# A nanobody against septation protein SpoVG

A lysine on a loop of the bacterial septation protein SpoVG is the landmark of this site, with the nanobody's polar side chains gathered around its positive charge.

Target sequence: MSGIEITEIKIYPFDTSGVGGKTLAMAEITVNNALLIRGFRVIQTKSGGLFVGFPSVKGKDGKWRDQVAAIDNLAQTTIRDRIIEEYKNYGA

Starting nanobody: EVQLQASGGGLVQAGGSLRLSCAASRSDQPIIDRGWYRQAPGKQRELVASIDYGGKTKYPDSVKGRFAISRDNAENTVYLQMNSLKPEDTAVYYCNTDLSDDREFWGQGTQVTVSS

A model of the two together, with the target as the first chain:
């Protein structure tokens, strides 16, 4: 049990495949009608699957650091699956 | 930095089989794709097999039905089972890992030689 409720998801198309990127869209979620989190990326895999990257920044040392992380596995799965579902519906 | 260790290559007769393996070190971002590429002398490197984080696979027509990629998440390792090998499969085989942030990493390669 994660104790979170995703109350809104917005998808912003940002298809980078034409320039060799894997990102198809950006996303943001609202949690419990109270907390907005931006910076999720919808990413296409080589096999045509979808993955969701959490908000991260690249430091000067070249390492990416998550700015938001799901500590609970169910929360992680819930967030990713919900964003992917919304992305698929957006394109439909 | 992800370090990749490939093994399992060698010399084999046409029609034979080989199994390649590739162990990966831990990464600071999610791994979204793992795969195998090959390069014969004078040719461009080409994808041979990929498997994504969810287990979805992709193969070019030249190896479909003969090669199978699989993974062992506990060992952080991917495998390439190569059956019904042909002399045309002779190449250096490289394993590859793509992270969610577009970084990719390559192993050193392992030689596969298929004699007729």
């Amino acid at each position: 049990m994660s104790g979170i409720e995703i109350t809104e998801i917005k998808i912003y198309p940002f298809d980078t495949s034409g320039v060799g990127g894997k990102t198809l869209a950006m996303a943001e979620i609202t949690v419990n009608n109270a907390l907005l989190i931006r910076g999720f990326r919808v990413i296409q895999t080589k096999s045509g699957g979808l993955f969701v990257g959490f908000p991260s920044v690249k430091g000067k040392d070249g390492k990416w650091r998550d700015q938001v992380a799901a500590i609970d596995n169910l929360a992680q799965t819930t967030i990713r699956d919900r964003i992917i579902e919304e992305y698929k519906n957006y394109g439909a | 930095e992800v370090q990749l260790q490939a093994s399992g290559g060698g010399l084999v007769q046409a029609g034979g089989s080989l199994r390649l393996s590739c162990a990966a070190s831990r990464s600071d971002q999610p791994i979204i794709d793992r795969g195998w590429y090959r390069q014969a002398p004078g040719k461009q490197r080409e994808l041979v097999a990929s498997i994504d984080y969810g287990g979805k696979t992709k193969y070019p027509d030249s190896v479909k039905g003969r090669f199978a990629i699989s993974r062992d998440n506990a060992e952080n390792t991917v495998y390439l089972q190569m059956n019904s090998l042909k002399p045309e499969d002779t190449a250096v085989y490289y394993c590859n890992t793509d992270l969610s942030d577009d970084r990719e990493f390559w192993g050193q390669g392992t030689q596969v030689t298929v004699s007729s």

That lysine is the target's K46, flanked by T45 and S47. The site also includes the target's K22 and strand residues such as R41, F51 and W64. Numbering runs sequentially along each chain, without an antibody scheme, and every swap is in the nanobody. All structures and outcomes are computed, and none has been checked by experiment.

## K to R at position 56

K56 in CDR2 lies against target S47 and hydrogen bonds to it through its backbone. Arginine is predicted to strengthen binding, and this variant becomes the working design. R56 keeps the backbone bond and rests on target G49, perhaps because its flat guanidinium suits an exposed glycine. Nanobody S50 loses its bond to S47.

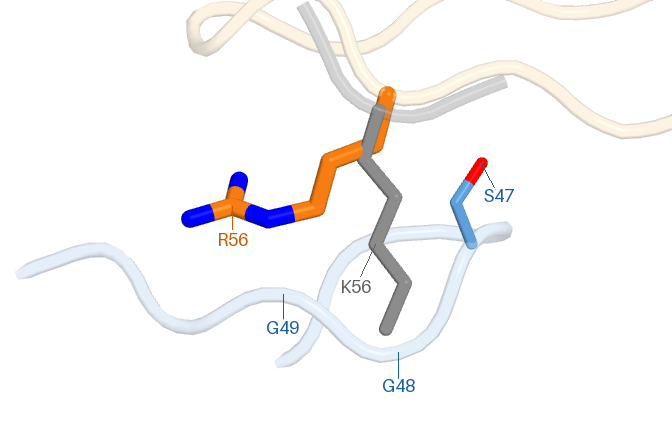
K to R at position 56 near target S47, G48 and G49, with the old side chain gray, the new one orange and target residues blue. Dashes in these pictures mark polar contacts in a single prediction; the description keeps to bonds found in a majority of the models.

## I to L at position 32, D to Q at position 33

In CDR1, I32 touches target K22 and F51, while D33 sits against target T45 and K46 and bonds to the K46 backbone. The pair is predicted to destabilize the complex severely. No reliable pose emerges, so the altered branching and the lost charge both remain suspects.

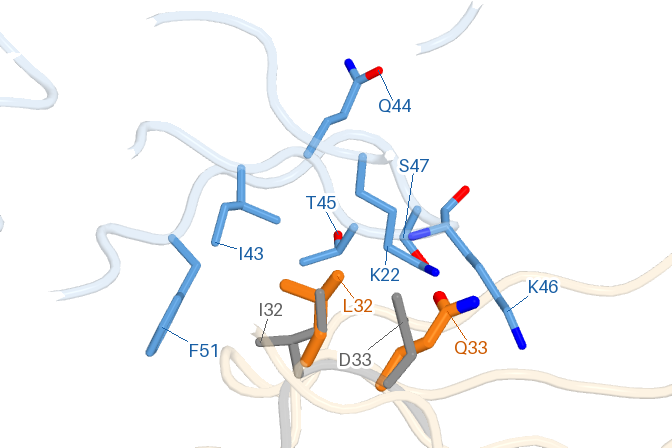
Swaps at 32 and 33, overlaid on the earlier pose, near target K22, K46 and F51.

## D to G at position 33, Y to V at position 53

D33 grips the target's K46 loop. Y53 in CDR2 covers target T45, L50 and F51 and bonds to the L50 backbone. The result is a predicted loss. G33 makes no lasting contact and V53 reaches only F51, so the smaller residues probably leave too much surface uncovered.

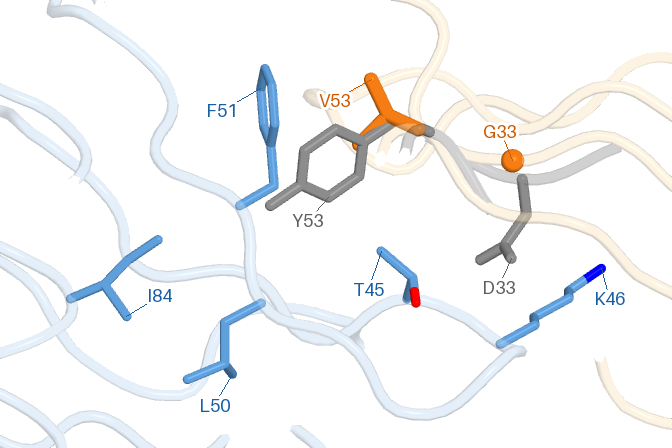
Swaps at 33 and 53 near target T45, K46, L50 and F51.

## D to Q at position 98

D98 in CDR3 forms salt bridges with target K22 and K46. Glutamine is predicted to weaken binding. It still touches K22, but a neutral amide cannot pair charges, which likely explains the loss even though nanobody E104 picks up K46.

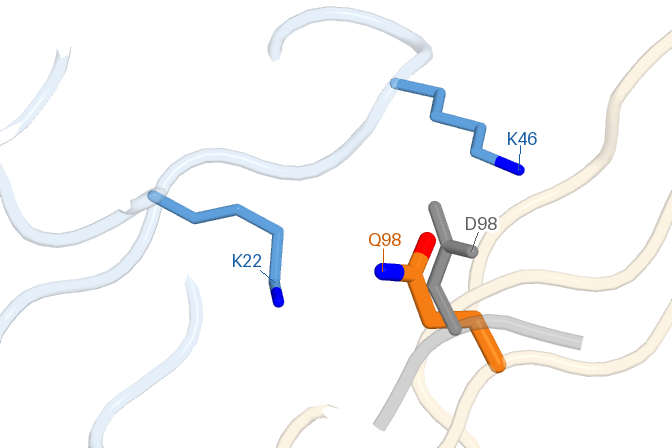
D to Q at position 98 near target K22 and K46.

## Y to R at position 53, D to G at position 101

Y53 lies over target T45, L50 and F51, and D101 in CDR3 touches and hydrogen bonds to target W64. A large predicted loss follows, with no dependable pose. Arginine may fit the largely nonpolar patch poorly, or glycine may loosen CDR3.

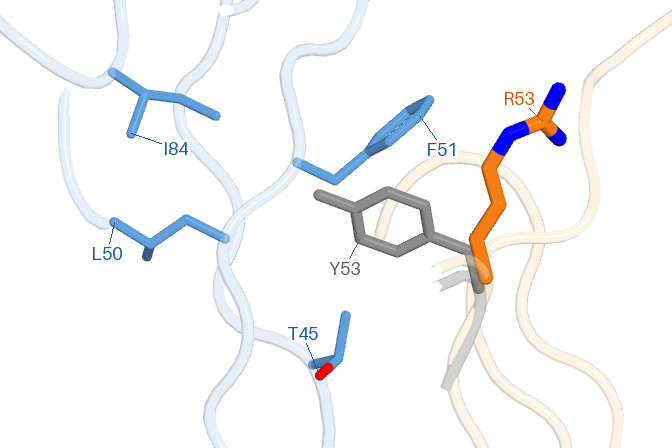
Y to R at position 53 near target T45, L50 and F51.

## S to G at position 100, D to F at position 102

In CDR3, S100 touches target F51 and bonds through its backbone to target R41, while D102 only grazes target K22. This variant is predicted to weaken binding sharply. G100 has no steady contact, and F102 settles on target G20 and G21. Despite new salt bridges elsewhere, nanobody Y37 and N96 release target K46, suggesting a disturbance beyond the swapped residues.

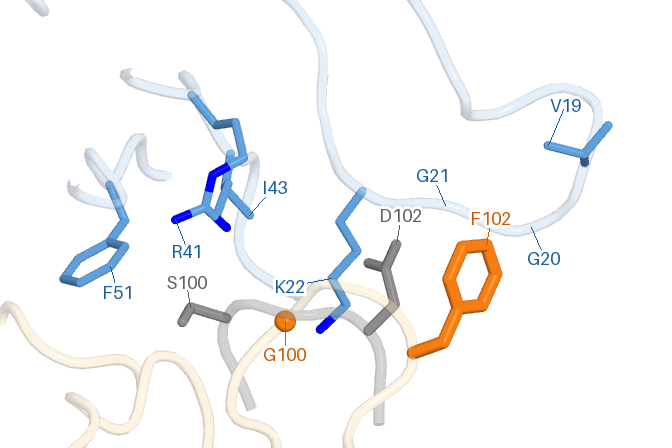
Swaps at 100 and 102 near target G20, G21, R41 and F51.

## Q to N at position 29, P to I at position 30

Q29 in CDR1 rests on target W64 and bonds to target D66, and P30 touches target F51. Together the swaps are predicted to destabilize the complex. I30 keeps F51, but N29 hardly reaches W64 and misses D66. Shorter reach is a plausible cause, as is losing proline's rigidity.

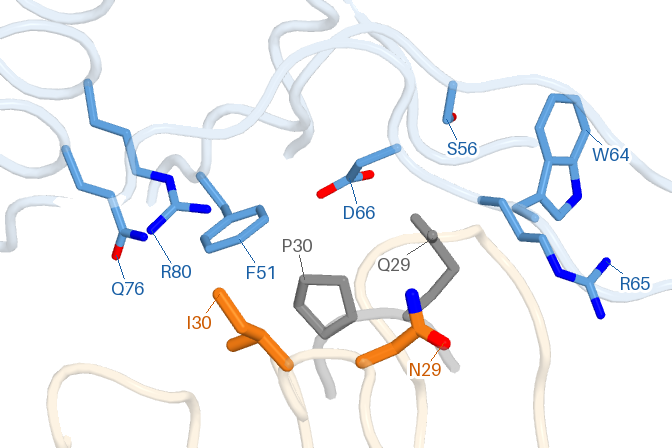
Swaps at 29 and 30 near target F51, W64 and D66.

## S to N at position 50, Y to F at position 53

S50 in CDR2 touches target K46, and Y53 combines ring packing with a bond to the backbone of target L50. The outcome is a predicted gain, and both swaps enter the working design. N50 adds a hydrogen bond to target S47, while F53 keeps the packing without the hydroxyl, suggesting that the ring matters more. Nanobody D33 also gains a salt bridge with target K22.

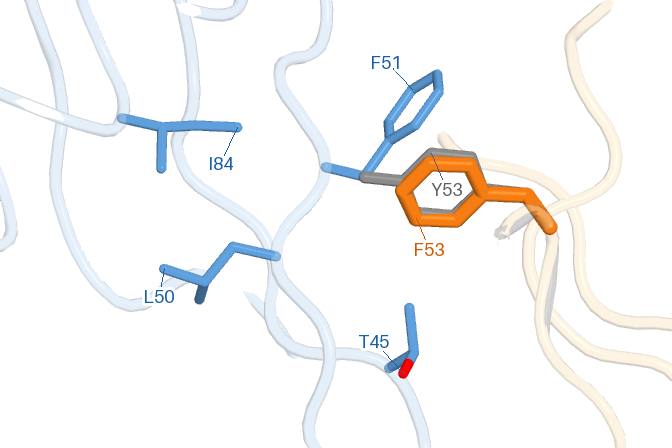
Y to F at position 53 near target T45, L50 and F51.

## D to E at positions 52 and 98

D52 in CDR2 bonds to target T45 and touches target S47, while D98 pairs with target K22 and K46. Lengthening both acids is predicted to destabilize the complex greatly. E52 adds a bond to the target G49 backbone, but nanobody R56 leaves G49 and E98 loses the K22 salt bridge. With charge unchanged, geometry is the likely problem.

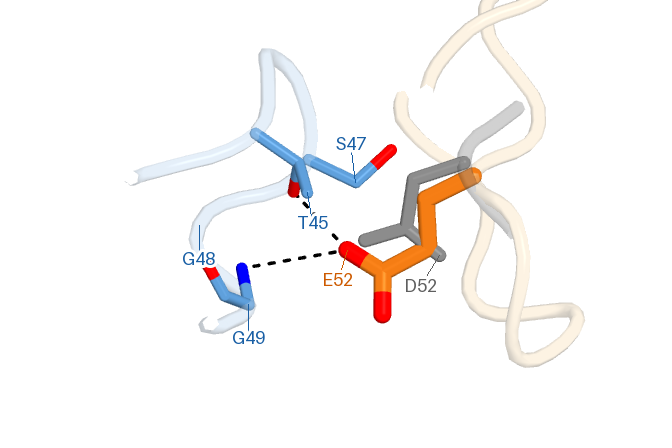
D to E at position 52 near target T45, S47 and G49.

## R to S at position 56, D to F at position 101

R56 rests on target G49, and D101 on target W64. The pair is predicted to weaken binding. F101 spreads across the target's R41, S56 and W64, while the new serine keeps only its backbone bond to target S47. The wider aromatic contact may not repay the lost G49 packing.

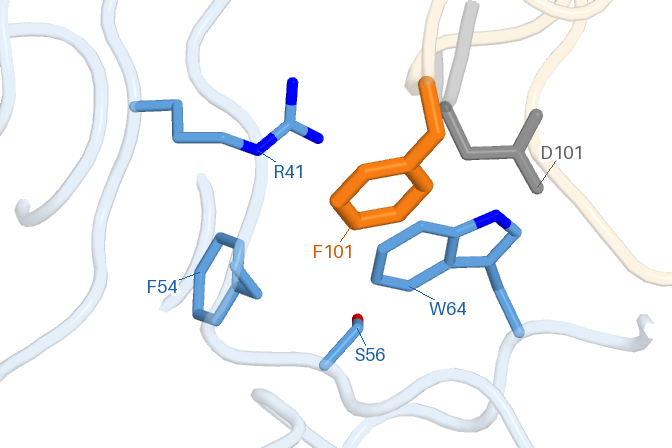
D to F at position 101 near target R41, S56 and W64.

## N to D at position 50, D to R at position 98

N50 touches target K46 and bonds to target S47, and D98 pairs with the target's lysines. These charge changes bring a predicted loss. D50 drops the S47 bond. R98 bonds to the target Q44 backbone but puts positive charge beside K46, where repulsion is likely.

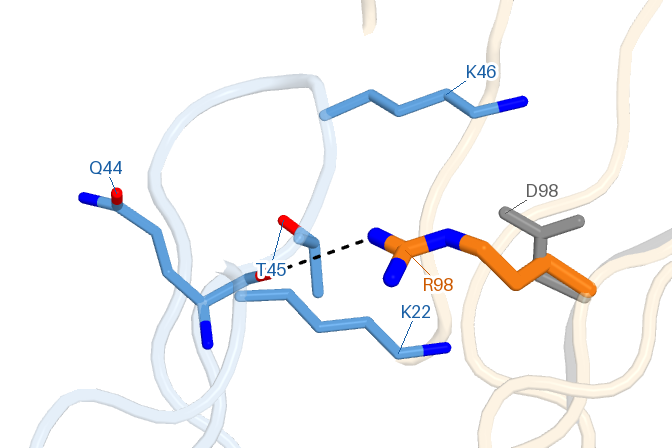
D to R at position 98 near target K22, Q44 and K46.

## N to M at position 96, D to G at position 98

N96 in CDR3 hydrogen bonds to target K46, alongside D98's salt bridges. Predicted binding is essentially unchanged, and the working design stays as it is. M96 lies against K46, G98 merely brushes target K22, and nanobody E104 now pairs with both lysines. Glycine may leave room for this substitute acid.

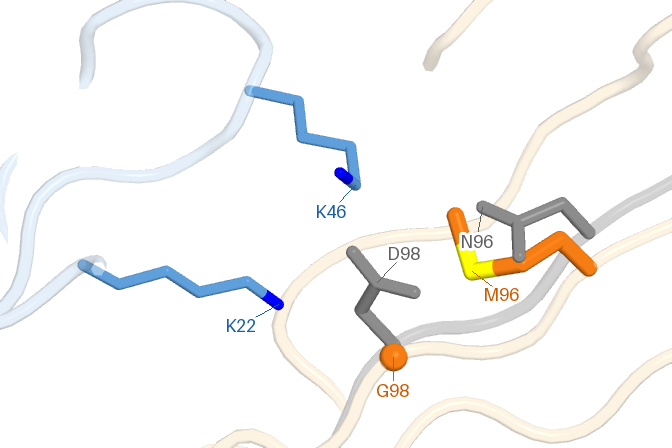
Swaps at 96 and 98 near target K22 and K46.

## D to N at position 33

D33 pairs with target K22, touches target T45 and bonds to the target K46 backbone. Asparagine alone produces a large predicted loss, leaving no trustworthy pose. The side chains are nearly the same shape, so the carboxylate's charge and hydrogen bond acceptors appear to be what counts.

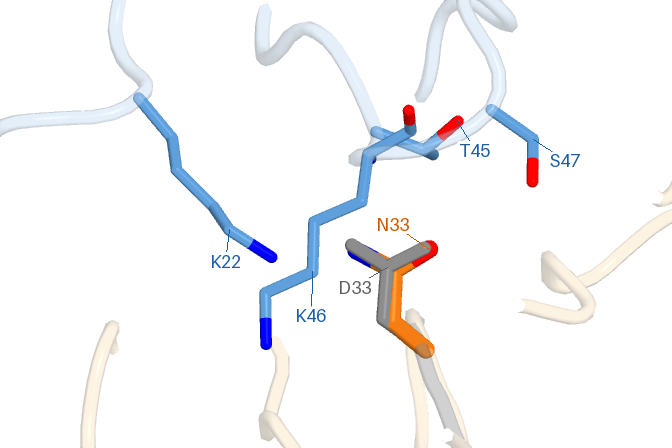
D to N at position 33, overlaid on the earlier pose, near target K22, T45 and K46.

## I to V at position 32, R to S at position 56

I32 touches target F51, and R56 covers target G49. Shrinking both is predicted to destabilize the complex. V32 still meets F51, whereas the serine keeps its backbone bond but leaves G49, making lost packing there a plausible contributor.

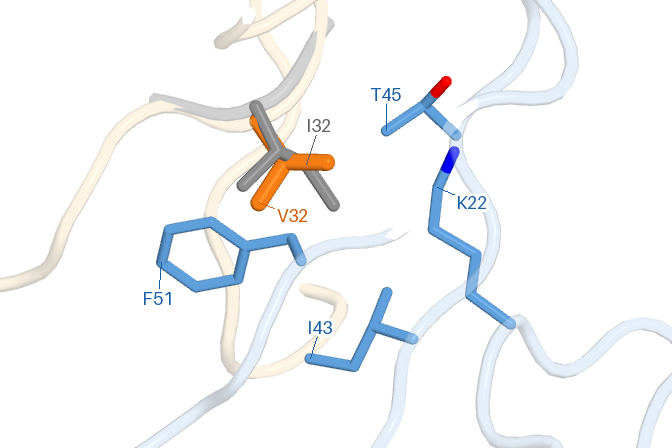
I to V at position 32 near target I43, T45 and F51.

## K to N at position 58, D to M at position 98

K58 in CDR2 touches target S47, and D98 bridges target K22 and K46. The variant is predicted to weaken binding. N58 adds a bond to the K46 backbone, but M98 only packs on the lysines, and nanobody D33 loses its K22 salt bridge. Poorer charge pairing may outweigh the new bond, even with nanobody E104 reaching K46.

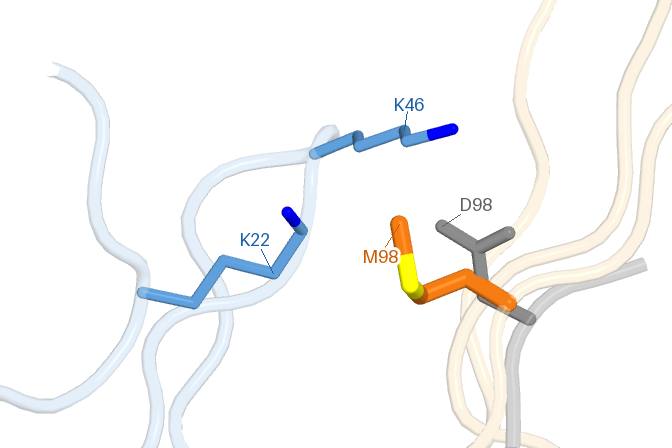
D to M at position 98 near target K22 and K46.

## D to Y at position 33, S to M at position 100

D33 engages target K22 and the K46 loop, while S100 meets target R41 and F51. The predicted loss is severe, and no credible pose is found. Removing the acid at 33 could be enough, given the asparagine variant, so methionine's own effect is unclear.

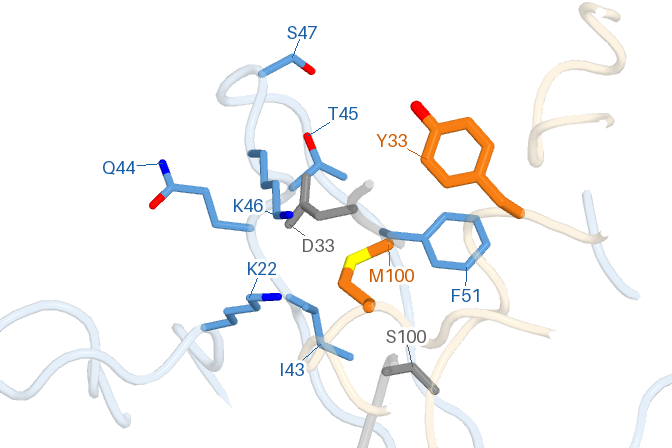
Swaps at 33 and 100 near target K22, K46 and F51.

## D to N at position 52, R to N at position 56

D52 bonds to target T45, and R56 lies on target G49. The swaps are predicted to weaken binding substantially. N52 keeps the aspartate's contacts, while N56 loses G49 but retains the backbone bond to target S47. These small contact changes do not explain so large a drop.

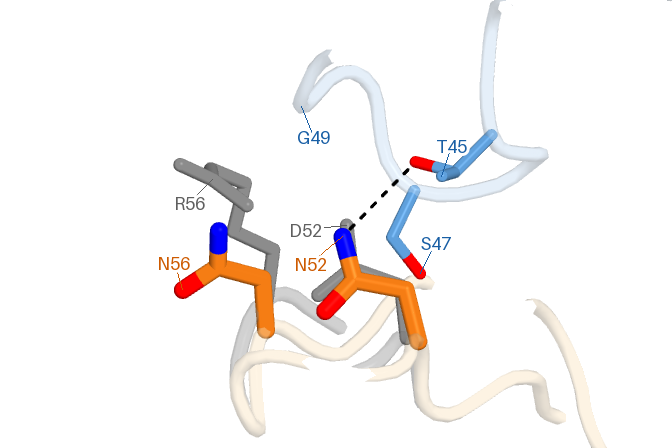
Swaps at 52 and 56 near target T45, S47 and G49.

## Q to R at position 29, S to V at position 100

Q29 touches target W64 and bonds to its backbone, and S100 meets target R41 and F51. This pair is predicted to stabilize the complex and joins the working design. R29 stays on W64 and forms a salt bridge with target D66. V100 keeps serine's contacts with a more hydrophobic side chain, and nanobody D102 now pairs with R41. Charge pairing and nonpolar packing may both contribute.

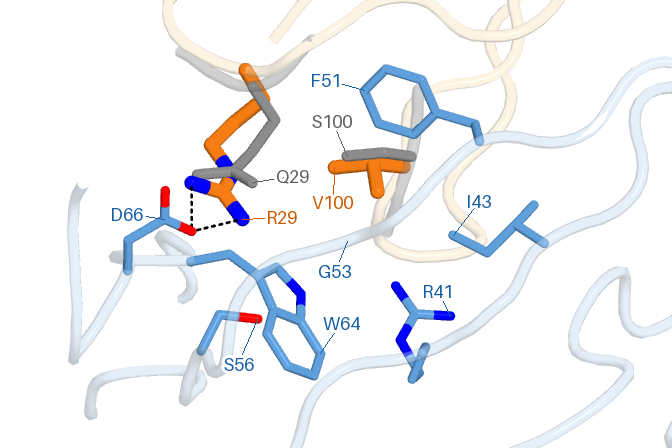
Swaps at 29 and 100 near target R41, F51, W64 and D66.

## P to L at position 30, R to S at position 56

P30 touches target F51, and R56 rests on target G49. A steep predicted loss results. L30 keeps F51, but the serine leaves G49 and nanobody F53 slips off target T45 and L50. Replacing proline may reshape CDR1 enough to disturb the neighboring ring.

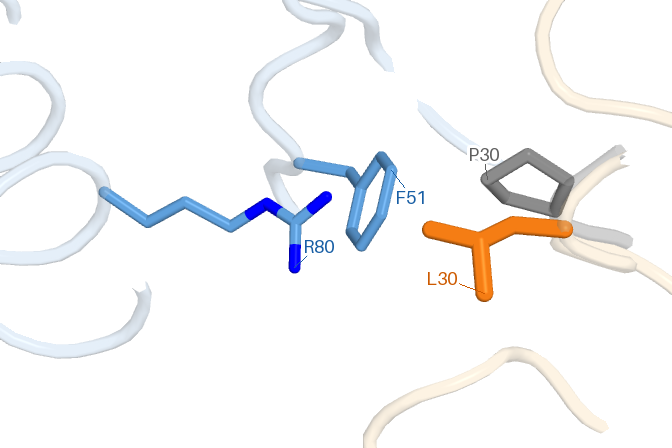
P to L at position 30 near target F51 and R80.

## What the predictions favor against SpoVG

The best design carries R29, N50, F53, R56 and V100. Its modelled interface is confident, and it is predicted to bind far more strongly than the starting nanobody.

Final nanobody: EVQLQASGGGLVQAGGSLRLSCAASRSDRPIIDRGWYRQAPGKQRELVANIDFGGRTKYPDSVKGRFAISRDNAENTVYLQMNSLKPEDTAVYYCNTDLVDDREFWGQGTQVTVSS

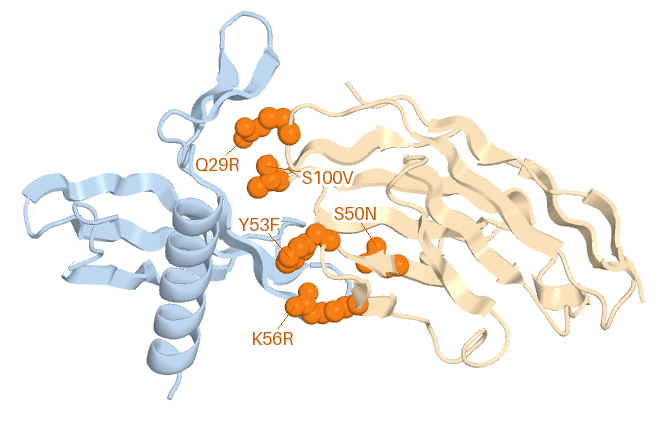
The whole final complex, with the target pale blue, the nanobody pale orange and side chains that differ from the start as orange spheres.

Around target K22 and K46, the predictions favor acids, above all aspartate at nanobody position 33. D98 is also preferred, although glycine is tolerated alongside M96, with E104 supplying the charge. Along the target's T45 to G49 stretch, they favor N50 and D52 for hydrogen bonds and R56 for its reach.

Target F51 suits nonpolar partners: P30, I32, V100 and an aromatic ring at 53. At target W64 and D66, a long, positive side chain at 29 is favored.

The predictions argue against replacing D33 or putting positive charge beside target K46. Variants that lengthen the acids at 52 and 98, shorten R56, or remove P30 or the ring at 53 also fare worse, though these swaps always come in pairs and their separate costs remain uncertain.